How does an antibody hold on to a surface crowded with acidic side chains? Carboxylates are well hydrated, so covering them is costly unless the binder supplies a counter-charge or a hydrogen bond, while the aromatic and aliphatic groups between them need nonpolar partners. This is the problem posed by a largely helical site on a CdiI immunity protein domain-containing protein from Amycolatopsis.

The target sequence is: MNEHASPEEQRVDALRDLVQCRRPVRDAVAVLAGYKWDSDVELVNLTRADATRVLRGYLSGALTAEEAQRWAEALEVRDDVGREQGFEDELTEFVFEMATPEVAGTLTSQRAEQWLNAFGRNTAEDCRS

The starting antibody Fv is: VH: EVQLVESGGGLVQPGGSLRLSCAASEFTIKYKPLSWVRQAPGKGLEWVSVIVPGDEQYYADSVKGRFTISRDNSKNTLYLQMNSLRAEDTGVYYCARRGAIFTDYWGQGTLVTVSS VL: DIQMTQSPSSLSASVGDRVTITCQASQDINDRLNWYQQKPGKAPKLLIFDAFSLETGVPSRFSASGSGTDFTFTISSLQPEDIATYYCHQSFSLPRTFGQGTRLEIK

Computed backbone of the complex, before any changes:
Amino acid sequence: MNEHASPEEQRVDALRDLVQCRRPVRDAVAVLAGYKWDSDVELVNLTRADATRVLRGYLSGALTAEEAQRWAEALEVRDDVGREQGFEDELTEFVFEMATPEVAGTLTSQRAEQWLNAFGRNTAEDCRS
Amino acid sequence: EVQLVESGGGLVQPGGSLRLSCAASEFTIKYKPLSWVRQAPGKGLEWVSVIVPGDEQYYADSVKGRFTISRDNSKNTLYLQMNSLRAEDTGVYYCARRGAIFTDYWGQGTLVTVSS
Amino acid sequence: DIQMTQSPSSLSASVGDRVTITCQASQDINDRLNWYQQKPGKAPKLLIFDAFSLETGVPSRFSASGSGTDFTFTISSLQPEDIATYYCHQSFSLPRTFGQGTRLEIK
């Protein structure tokens, strides 16, 4: 942590560590346990790039399915993490599915590839509107 | 602050129907799992149903086939259609916002009484 | 379904007493356990989530411990406003289930 940052800057940095996978998921979650998770403002946004990073980490073996689940659970609960504008539906469904394997099943390579294709296709598809 | 306000409870005869509503404010119901939880008089809490992002619906075995959870995103309102009501369905019905780990907001509840 | 068994079903204690409630799951729930307080005539209120974490605004006299199938909820020094029924709740599998509740009264 940057000891010279304000408490709010430290919270934003901790949120970015989780969202952007700057640290191991368990370590990022542990730091965030020291901060409130409710907020009347969104301090950071989850983007398709962040989701893609987690999915690629899973496919490469850098993240286990359980680590991906823990990442999604931590984000889903927090009101201070928003969603990339225009992709709220997709990112919300993605986070719910990842966080809730008792409903959606445990993440598989096939499902991860389907999400990667969905996020890449939506990024490229803006040209047709 | 997040608020959930239930309505539509009342007295109904066995075999009857009732529709509960839950008006949500300060969040968009489309993006959160929403559930119904009930409590019989003097008894504990029992999960009834949940609707999740993507509109999949799940039910407790005791209500499957008789109850239907739904939502109207334009009105930011959750519903529970209850058909073929039985005496054991009597209780206070809570609308609740369901997170991946816990249920973080509850409404005040609405009483359903099923009695001859 | 995962069954959650609370003990005791009710108890009476004096102001200042340490109160302990236990909750046993019928299978390992990977610490996906939450504790709710319900005061008479009111909706349940979340106190503790993910086995150990206090919700915002919950007094520090409330705590929890345990793992696997066996979980404990503690009030370190009972206050008059703690009269309520307490429920454990597993969020590991669908259907998510509650314990039968523990009714707490002040002597």
């Amino acid at each position: 942590m940057n000891e010279h940052a304000s408490p709010e800057e430290q919270r934003v940095d901790a949120l970015r560590d989780l969202v952007q996978c700057r640290r191991p998921v368990r370590d990022a979650v542990a730091v965030l346990a020291g901060y409130k998770w409710d907020s009347d403002v969104e301090l950071v946004n989850l983007t398709r790039a962040d989701a893609t990073r987690v999915l690629r980490g899973y496919l490469s073996g850098a993240l286990t399915a359980e680590e991906a689940q823990r990442w999604a659970e931590a984000l889903e609960v927090r009101d201070d993490v928003g969603r990339e504008q225009g992709f709220e539906d997709e990112l919300t469904e993605f986070v719910f599915e990842m966080a809730t394997p008792e409903v959606a099943g445990t993440l598989t390579s096939q499902r991860a590839e389907q999400w990667l294709n969905a996020f890449g296709r939506n990024t490229a598809e803006d040209c047709r509107s | 602050e997040v608020q959930l306000v239930e309505s539509g409870g009342g007295l109904v005869q066995p075999g009857g129907s009732l529709r509960l509503s839950c008006a949500a404010s300060e969040f968009t119901i489309k993006y959160k799992p929403l559930s119904w939880v009930r409590q019989a008089p003097g008894k504990g809490l029992e999960w009834v149903s949940v609707i999740v992002p993507g509109d999949e619906q799940y039910y407790a075995d005791s209500v499957k086939g008789r109850f239907t959870i739904s939502r109207d995103n334009s009105k930011n309102t959750l519903y529970l259609q209850m058909n073929s009501l039985r005496a054991e369905d009597t209780g206070v019905y809570y609308c609740a916002r369901r997170g991946a780990i816990f249920t973080d907001y509850w409404g005040q509840g609405t009483l359903v009484t099923v009695s001859s | 379904d995962i069954q959650m068994t609370q003990s005791p079903s009710s108890l009476s204690a004096s102001v200042g007493d340490r109160v302990t409630i236990t909750c046993q799951a019928s299978q390992d729930i990977n610490d996906r356990l939450n504790w709710y307080q319900q005061k008479p005539g009111k909706a349940p209120k979340l106190l503790i989530f993910d086995a150990f974490s206090l919700e915002t605004g919950v007094p520090s006299r409330f705590s929890a411990s345990g793992s696997g199938t066996d979980f404990t909820f503690t009030i370190s020094s009972l206050q008059p406003e703690d009269i309520a029924t307490y429920y454990c709740h597993q969020s590991f599998s669908l259907p998510r289930t509650f314990g039968q509740g523990t009714r707490l009264e002040i002597k």

Every structure here is predicted, and every verdict on binding is computed from those structures rather than measured. Numbering runs sequentially along each chain, following no antibody scheme. Each design is compared with the parent, the best design so far.

Q: Should heavy-chain Val52Met + Arg98Val with light-chain Leu94Phe go into affinity maturation?

A: No; predicted binding falls sharply, and no reliable complex emerges. In the parent, heavy-chain Val52 rests on target Phe96, heavy-chain Arg98 forms a salt bridge with target Glu102, and light-chain Leu94 grazes Glu102 and Val103. Valine cannot replace that salt bridge, a plausible cost, although any of the three mutations could contribute.

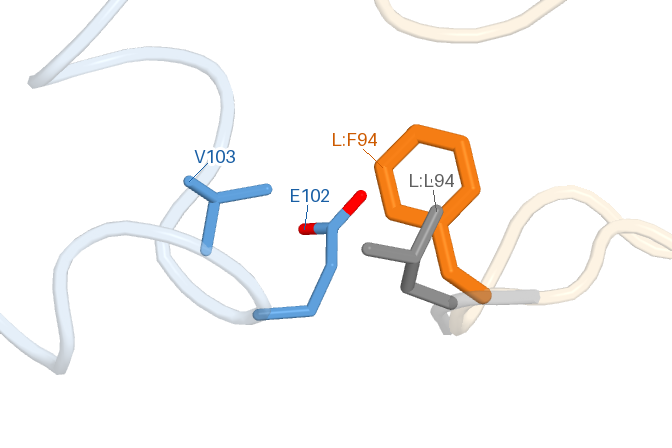
Light-chain Leu94Phe is shown near Glu102 and Val103, with the old side chain gray, the new one orange and target residues blue. Throughout, dashed lines are the polar contacts of just the one model drawn; a bond that most other predictions lack is treated as absent in the text.

Q: Does heavy-chain Val52Tyr with light-chain Arg32Tyr improve complementarity with the target?

A: No, modelled binding is much worse, and the antibody finds no convincing position. Light-chain Arg32, in CDR-L1, pairs with target Glu73 despite lying near the positive Arg70. Tyrosine removes both the attraction and the repulsion, while the other mutation enlarges the side chain facing target Phe96. This design cannot separate their effects.

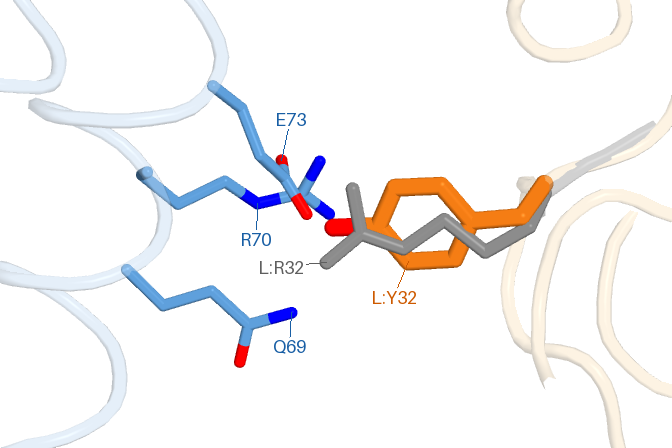
Light-chain Arg32Tyr is laid onto the parent's pose beside target Gln69, Arg70 and Glu73.

Q: How would binding shift with heavy-chain Lys32Arg + Tyr58Phe?

A: It is predicted to strengthen, and this design becomes the parent. Lys32, in CDR-H1, only brushes target Glu76 and Asp79. Arginine forms a salt bridge with Asp79 and a hydrogen bond to the Glu76 backbone, as its broad guanidinium group can serve several acceptors. Phe58 keeps tyrosine's contact with target Val103, and light-chain Glu55 now meets target Trp37. The arginine is the likelier contributor, though it is not tested alone.

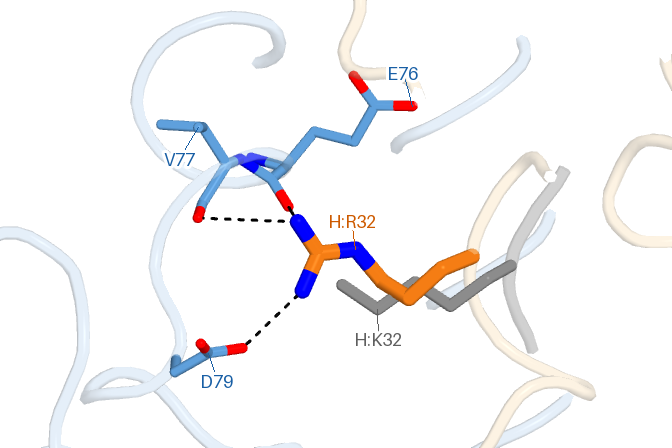
Heavy-chain Lys32Arg is shown with target Glu76, Val77 and Asp79.

Q: Is light-chain Arg32Tyr alone beneficial, detrimental or neutral?

A: Strongly detrimental in the prediction, which yields no trustworthy complex. Here the loss belongs to a single mutation. The salt bridge to target Glu73 is apparently worth more than relief from the neighbouring Arg70.

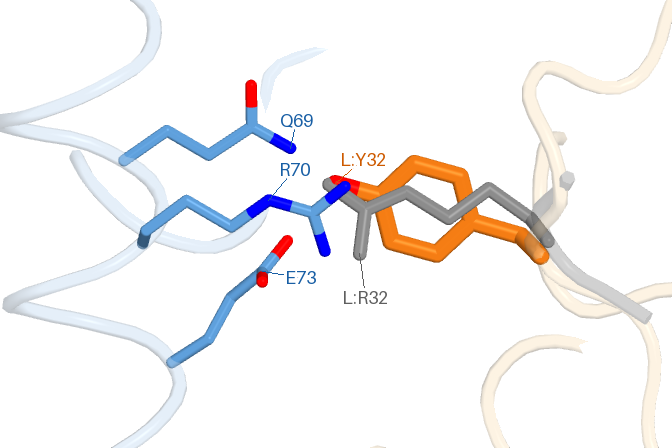
Light-chain Arg32Tyr is overlaid on the parent's pose, with target Gln69, Arg70 and Glu73.

Q: If heavy-chain Gly54Glu + Ala100Val were the only difference from the parent, would binding remain the same?

A: No, it is expected to drop steeply, with no dependable binding position. Gly54, in CDR-H2, lies at the edge of target Glu93, so glutamate could bring like charges together. Ala100, in CDR-H3, nestles against target Glu73 and Ala99 while its backbone hydrogen-bonds to Glu76, and a branched valine may crowd that spot. Either explanation remains possible.

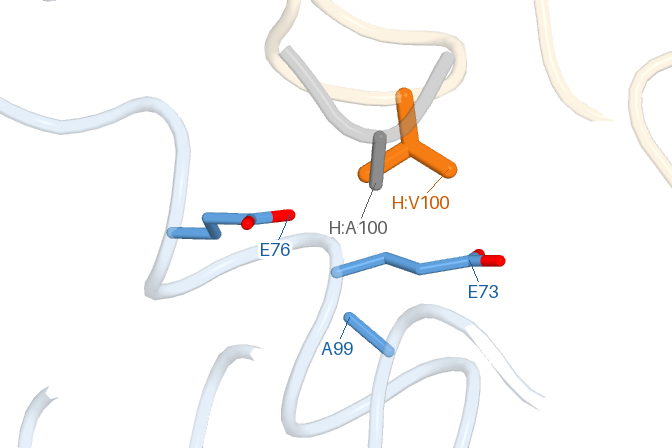
Heavy-chain Ala100Val is shown among target Glu73, Glu76 and Ala99.

Q: What is the expected outcome of heavy-chain Thr28Lys with light-chain Arg32Tyr + Ser53Ile?

A: Probably much weaker binding; the complex cannot be placed with confidence. Neither heavy-chain Thr28 nor light-chain Ser53 has a lasting target contact in the parent. Their replacements fail to rescue Arg32Tyr, which gives up the bridge to target Glu73 and is already damaging alone.

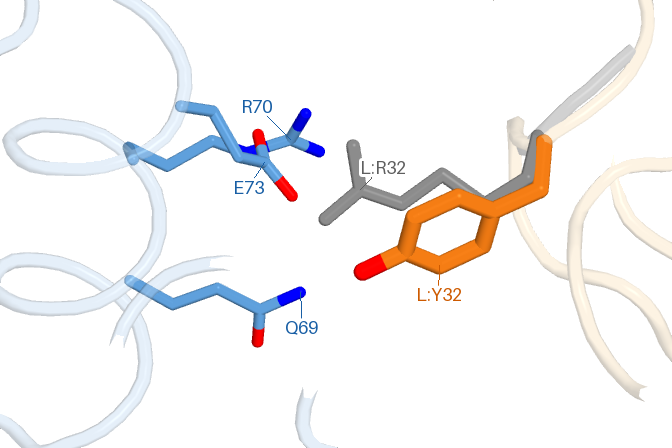
Light-chain Arg32Tyr is superimposed on the parent's pose near target Gln69, Arg70 and Glu73.

Q: Should heavy-chain Arg32Pro with light-chain Ser93Gly go into affinity maturation?

A: No; the pair is predicted to undermine binding. Proline touches target Val77 but cannot reproduce arginine's bonds to Asp79 and the Glu76 backbone. Heavy-chain Tyr31 also loses target Asp89, and heavy-chain Ala100 loses its hydrogen bond to Glu76. New contacts from heavy-chain Thr103 and Tyr105 to target Trp37 evidently do not compensate. Light-chain position 93 skims target Glu102 either way, making proline the likelier cause.

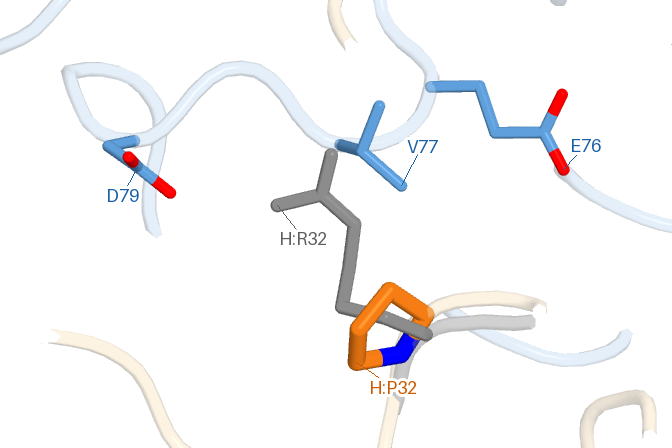
Heavy-chain Arg32Pro is shown with target Glu76, Val77 and Asp79.

Q: Does light-chain Asp31Thr improve complementarity with the target?

A: Yes, computed binding improves, and the mutation is carried forward. Aspartate at this CDR-L1 position has no persistent partner, and threonine only grazes target Arg70, so the contacts explain little. Removing a negative charge near a generally acidic surface may help.

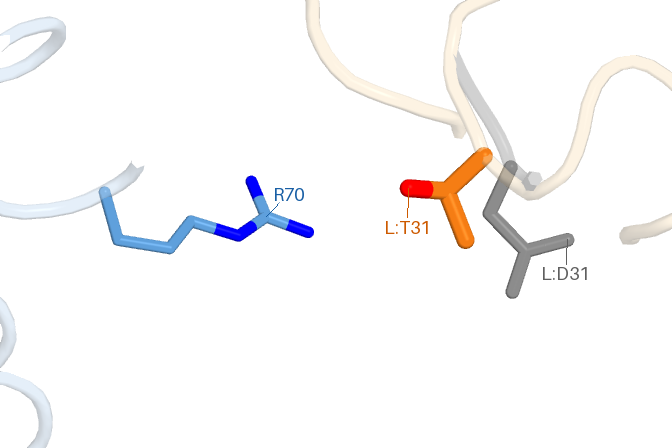
Light-chain Asp31Thr is shown beside target Arg70.

Q: How would binding shift with heavy-chain Tyr31Ser + Ala100Ser and light-chain Phe92Leu?

A: It would likely weaken. Heavy-chain Tyr31 lies across target Glu88, Asp89 and Thr92 and hydrogen-bonds to Asp89, whereas serine hardly reaches Thr92. Heavy-chain Ser100 keeps the backbone bond to target Glu76 and adds another hydrogen bond to it, trading contact with Glu73 for Ala99. Light-chain position 92 remains marginal to target Glu102, and light-chain Leu94 slips off Val103. Losing the broad tyrosine ring seems the main cost, though it is not isolated.

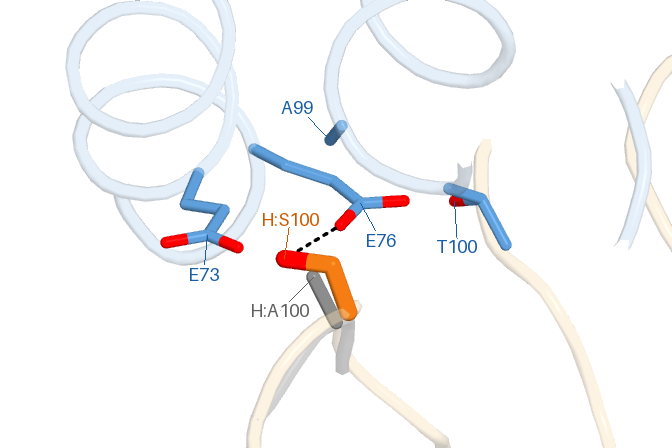
Heavy-chain Ala100Ser is shown with target Glu73, Glu76, Ala99 and Thr100.

Q: Which label fits heavy-chain Glu26Lys + Gly99Leu with light-chain Glu55His: beneficial, detrimental or neutral?

A: Beneficial, by prediction, and all three enter the parent. In CDR-H3, glycine scarcely meets target Glu76, while leucine fills the space against Glu76 and Val77. Lys26 finds no stable partner but ends glutamate's unfavorable approach to target Asp40. Light-chain His55 touches target Trp37 more lightly than glutamate does, and light-chain Leu94 leaves Val103. Heavy-chain Arg32 gains a hydrogen bond to the target's Arg78 backbone, while nearing the like-charged Arg83. Added packing and reduced negative charge may both contribute.

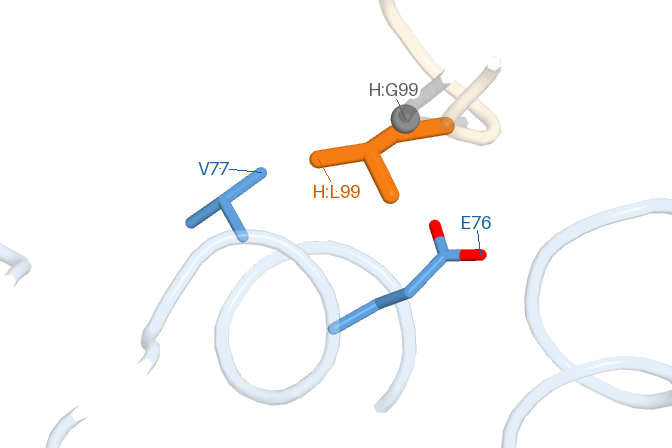
Heavy-chain Gly99Leu is shown against target Glu76 and Val77.

Q: Would binding remain the same with heavy-chain Val52Tyr + Glu56Thr + Ile101Phe?

A: No, modelled binding decreases greatly. Tyr52 extends from target Phe96 to Thr100 and Val103 and hydrogen-bonds to Glu102. Thr56 gains Val103, and Phe101 meets Glu73 as isoleucine does. But the antibody shifts: heavy-chain Pro33 leaves Phe96, while heavy-chain Leu99 and Ala100 lose their hold on Glu76. New light-chain contacts with target Glu66 and Arg70 apparently cannot repay that disruption.

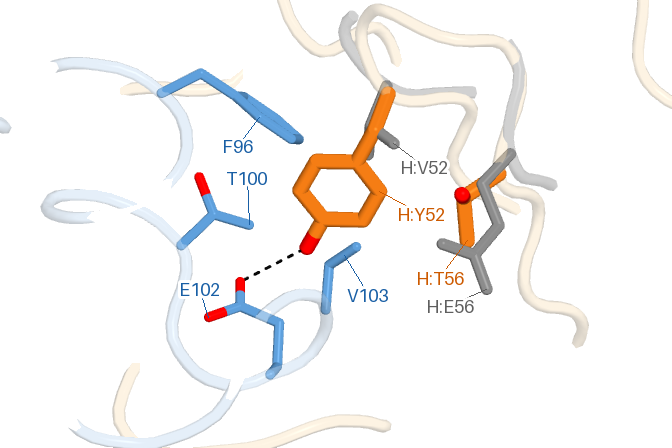
Heavy-chain Val52Tyr + Glu56Thr is shown near target Phe96, Thr100, Glu102 and Val103, with the parent laid onto the new pose.

Q: What is the expected outcome of heavy-chain Arg98His + Leu99Ile with light-chain Arg96Glu?

A: Probably greatly diminished binding. Both arginines, one from each CDR3, form salt bridges with target Glu102. Histidine barely reaches it, and glutamate confronts it with a like charge. Ile99 keeps target Val77 but loses Glu76, and light-chain Asp50 comes unfavorably close to target Glu73. Turning attraction into repulsion at Glu102 is the most plausible explanation.

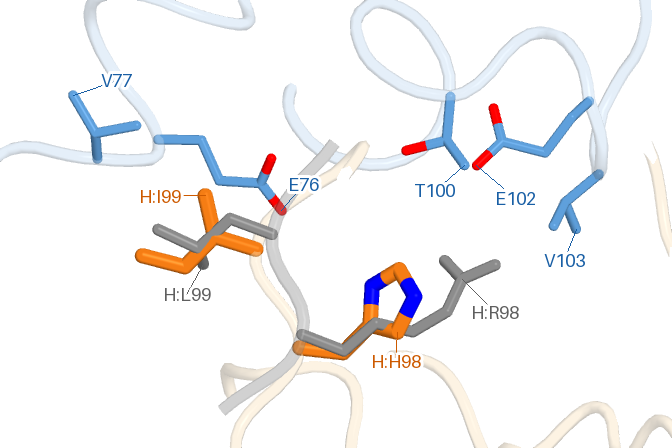
Heavy-chain Leu99Ile + Arg98His is shown with target Glu76, Val77, Thr100, Glu102 and Val103.

Q: Should heavy-chain Val52Arg + Phe102Met with light-chain Phe49Leu go into affinity maturation?

A: No; predicted binding suffers badly, and no credible arrangement is found. In the parent, heavy-chain Phe102 and the light-chain framework residue Phe49 both contact target Trp37, with Phe102 also covering Val77. These mutations remove both rings and put a charge where valine meets target Phe96. Both nonpolar patches may suffer.

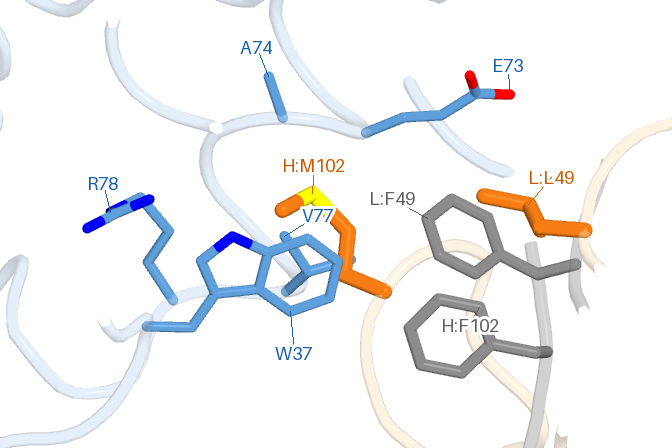
Heavy-chain Phe102Met and light-chain Phe49Leu are laid onto the parent's pose near target Trp37, Val77 and Arg78.

Q: Does heavy-chain Pro33Asp + Ala100Lys with light-chain Phe49Leu improve complementarity?

A: No, computed binding worsens greatly. Asp33 exchanges proline's contact with target Phe96 for a position near the like-charged Glu76. Lys100 stretches across target Glu76, Phe96, Ala99 and Thr100, but forms no salt bridge and loses the backbone hydrogen bond. Light-chain Leu49 falls away from target Trp37, and heavy-chain Leu99 loses Glu76. Each mutation has a plausible cost.

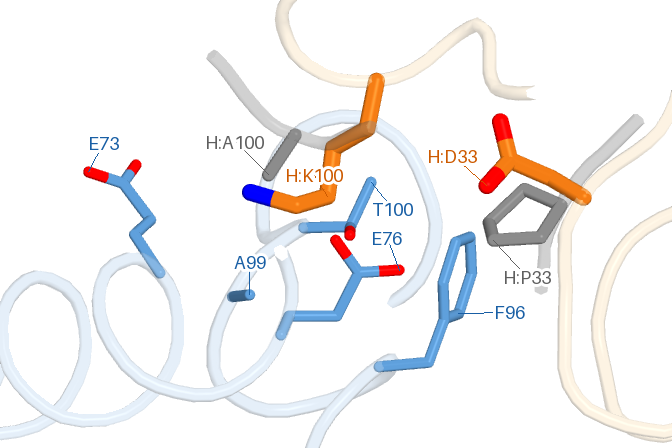
Heavy-chain Ala100Lys + Pro33Asp is shown with target Glu73, Glu76, Phe96, Ala99 and Thr100.

Q: How would binding shift with heavy-chain Gly54Val and light-chain Arg32Tyr?

A: It would likely weaken. Valine now rests on target Glu93, which glycine only brushes. Tyrosine lies against target Arg70 and Glu73 and hydrogen-bonds to Gln69 and Glu73, while light-chain Thr31 bonds to Arg70. The loss is milder than in earlier Arg32Tyr designs, though the parent and accompanying mutation differ. Even these neutral contacts seem a poor substitute for the salt bridge.

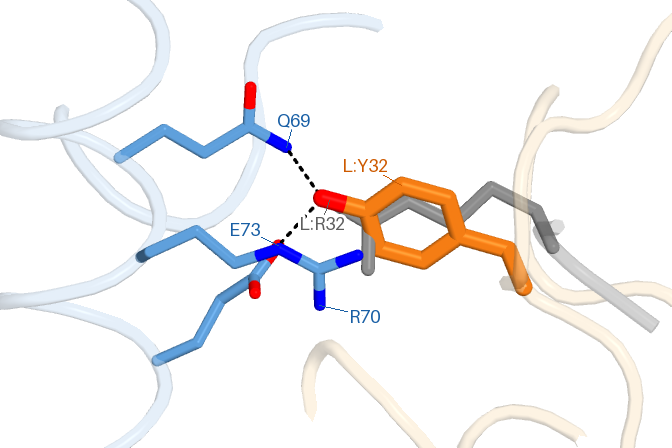
Light-chain Arg32Tyr is shown with target Gln69, Arg70 and Glu73.

Q: Is heavy-chain Val52Tyr alone beneficial, detrimental or neutral?

A: Roughly neutral in the prediction, so the parent stays. The ring keeps target Phe96 and adds Thr100 and Val103, but the antibody moves. Heavy-chain Lys26 gains a salt bridge with target Asp40, heavy-chain Pro33 trades Phe96 for Glu76, and heavy-chain Leu99 leaves Glu76 and Val77. Gains and losses appear to cancel, suggesting that the large loss with Val52Tyr + Glu56Thr + Ile101Phe depends on the accompanying mutations.

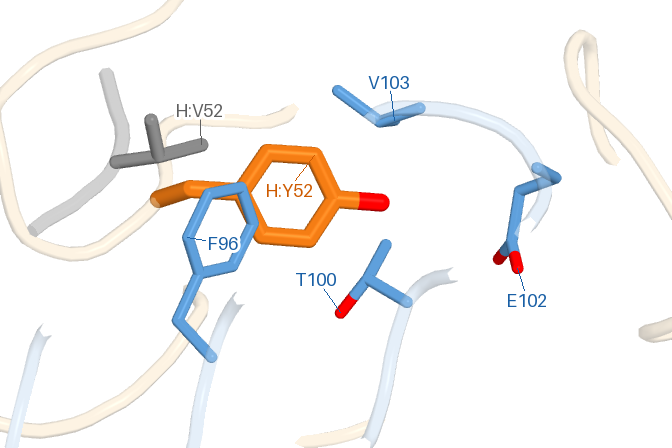
Heavy-chain Val52Tyr is shown with target Phe96, Thr100, Glu102 and Val103.

Q: If heavy-chain Pro33Asn + Val52Tyr were the only difference from the parent, would binding remain the same?

A: Yes, it is expected to stay about level, and neither mutation is kept. Tyr52 again spans target Phe96, Thr100 and Val103 in a shifted complex. Asn33 gives up Phe96 and only skims Glu76. Heavy-chain Pro53 and Leu99 lose packing, but heavy-chain Arg98 gains a salt bridge to target Glu76 and heavy-chain Arg97 bonds to the Val77 backbone. Alongside Tyr52, then, Pro33 seems replaceable.

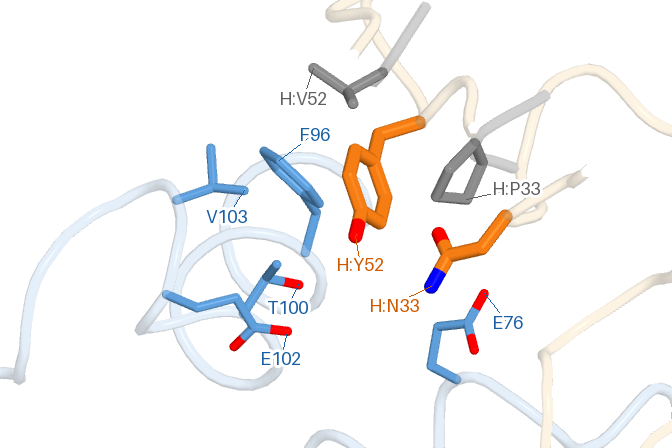
Heavy-chain Val52Tyr + Pro33Asn is shown with target Glu76, Phe96, Thr100, Glu102 and Val103.

The best design overall carries heavy-chain Glu26Lys + Lys32Arg + Tyr58Phe + Gly99Leu and light-chain Asp31Thr + Glu55His. It is predicted to bind far better than the start, with a confidently modelled interface.

Its sequence is: VH: EVQLVESGGGLVQPGGSLRLSCAASKFTIKYRPLSWVRQAPGKGLEWVSVIVPGDEQFYADSVKGRFTISRDNSKNTLYLQMNSLRAEDTGVYYCARRLAIFTDYWGQGTLVTVSS VL: DIQMTQSPSSLSASVGDRVTITCQASQDINTRLNWYQQKPGKAPKLLIFDAFSLHTGVPSRFSASGSGTDFTFTISSLQPEDIATYYCHQSFSLPRTFGQGTRLEIK

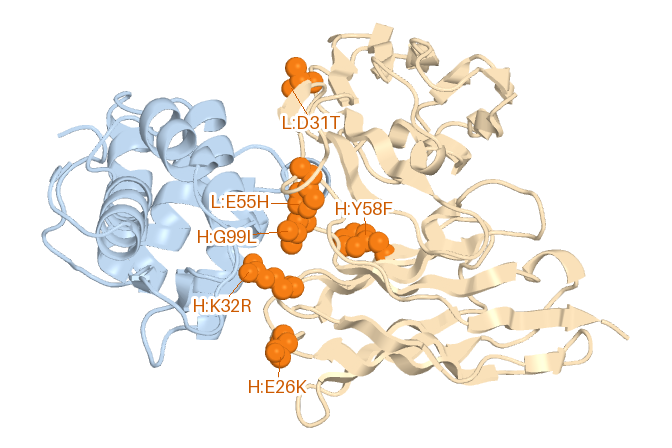
The final complex shows the target in pale blue and the binder in pale orange, with side chains that differ from the start as orange spheres.

What does this target want? The predictions favor positive side chains facing its carboxylates: heavy-chain Lys30 at Asp89, heavy-chain Arg32 and Arg97 at Asp79, heavy-chain Arg98 and light-chain Arg96 at Glu102, and light-chain Arg32 at Glu73, the last supported by a single mutation. Light-chain Asp50 supplies the reverse pairing with target Arg70.

Between these charges, they favor fitted nonpolar groups. Heavy-chain Phe102 and light-chain Phe49 offer rings to target Trp37, and heavy-chain Tyr31 covers Glu88 and Thr92. Heavy-chain Pro33, Val52 and Pro53 surround target Phe96, Phe58 meets Val103, and Leu99 covers Glu76 and Val77. A small heavy-chain Ala100 keeps its backbone bonded to target Glu76.

They disfavor acidic residues near the target's carboxylates, neutral replacements for paired arginines, and loss of the contacting rings, although most of that evidence comes from combined mutations. Extra bulk at heavy-chain position 52 brings no predicted gain, apparently because its new contacts displace existing ones.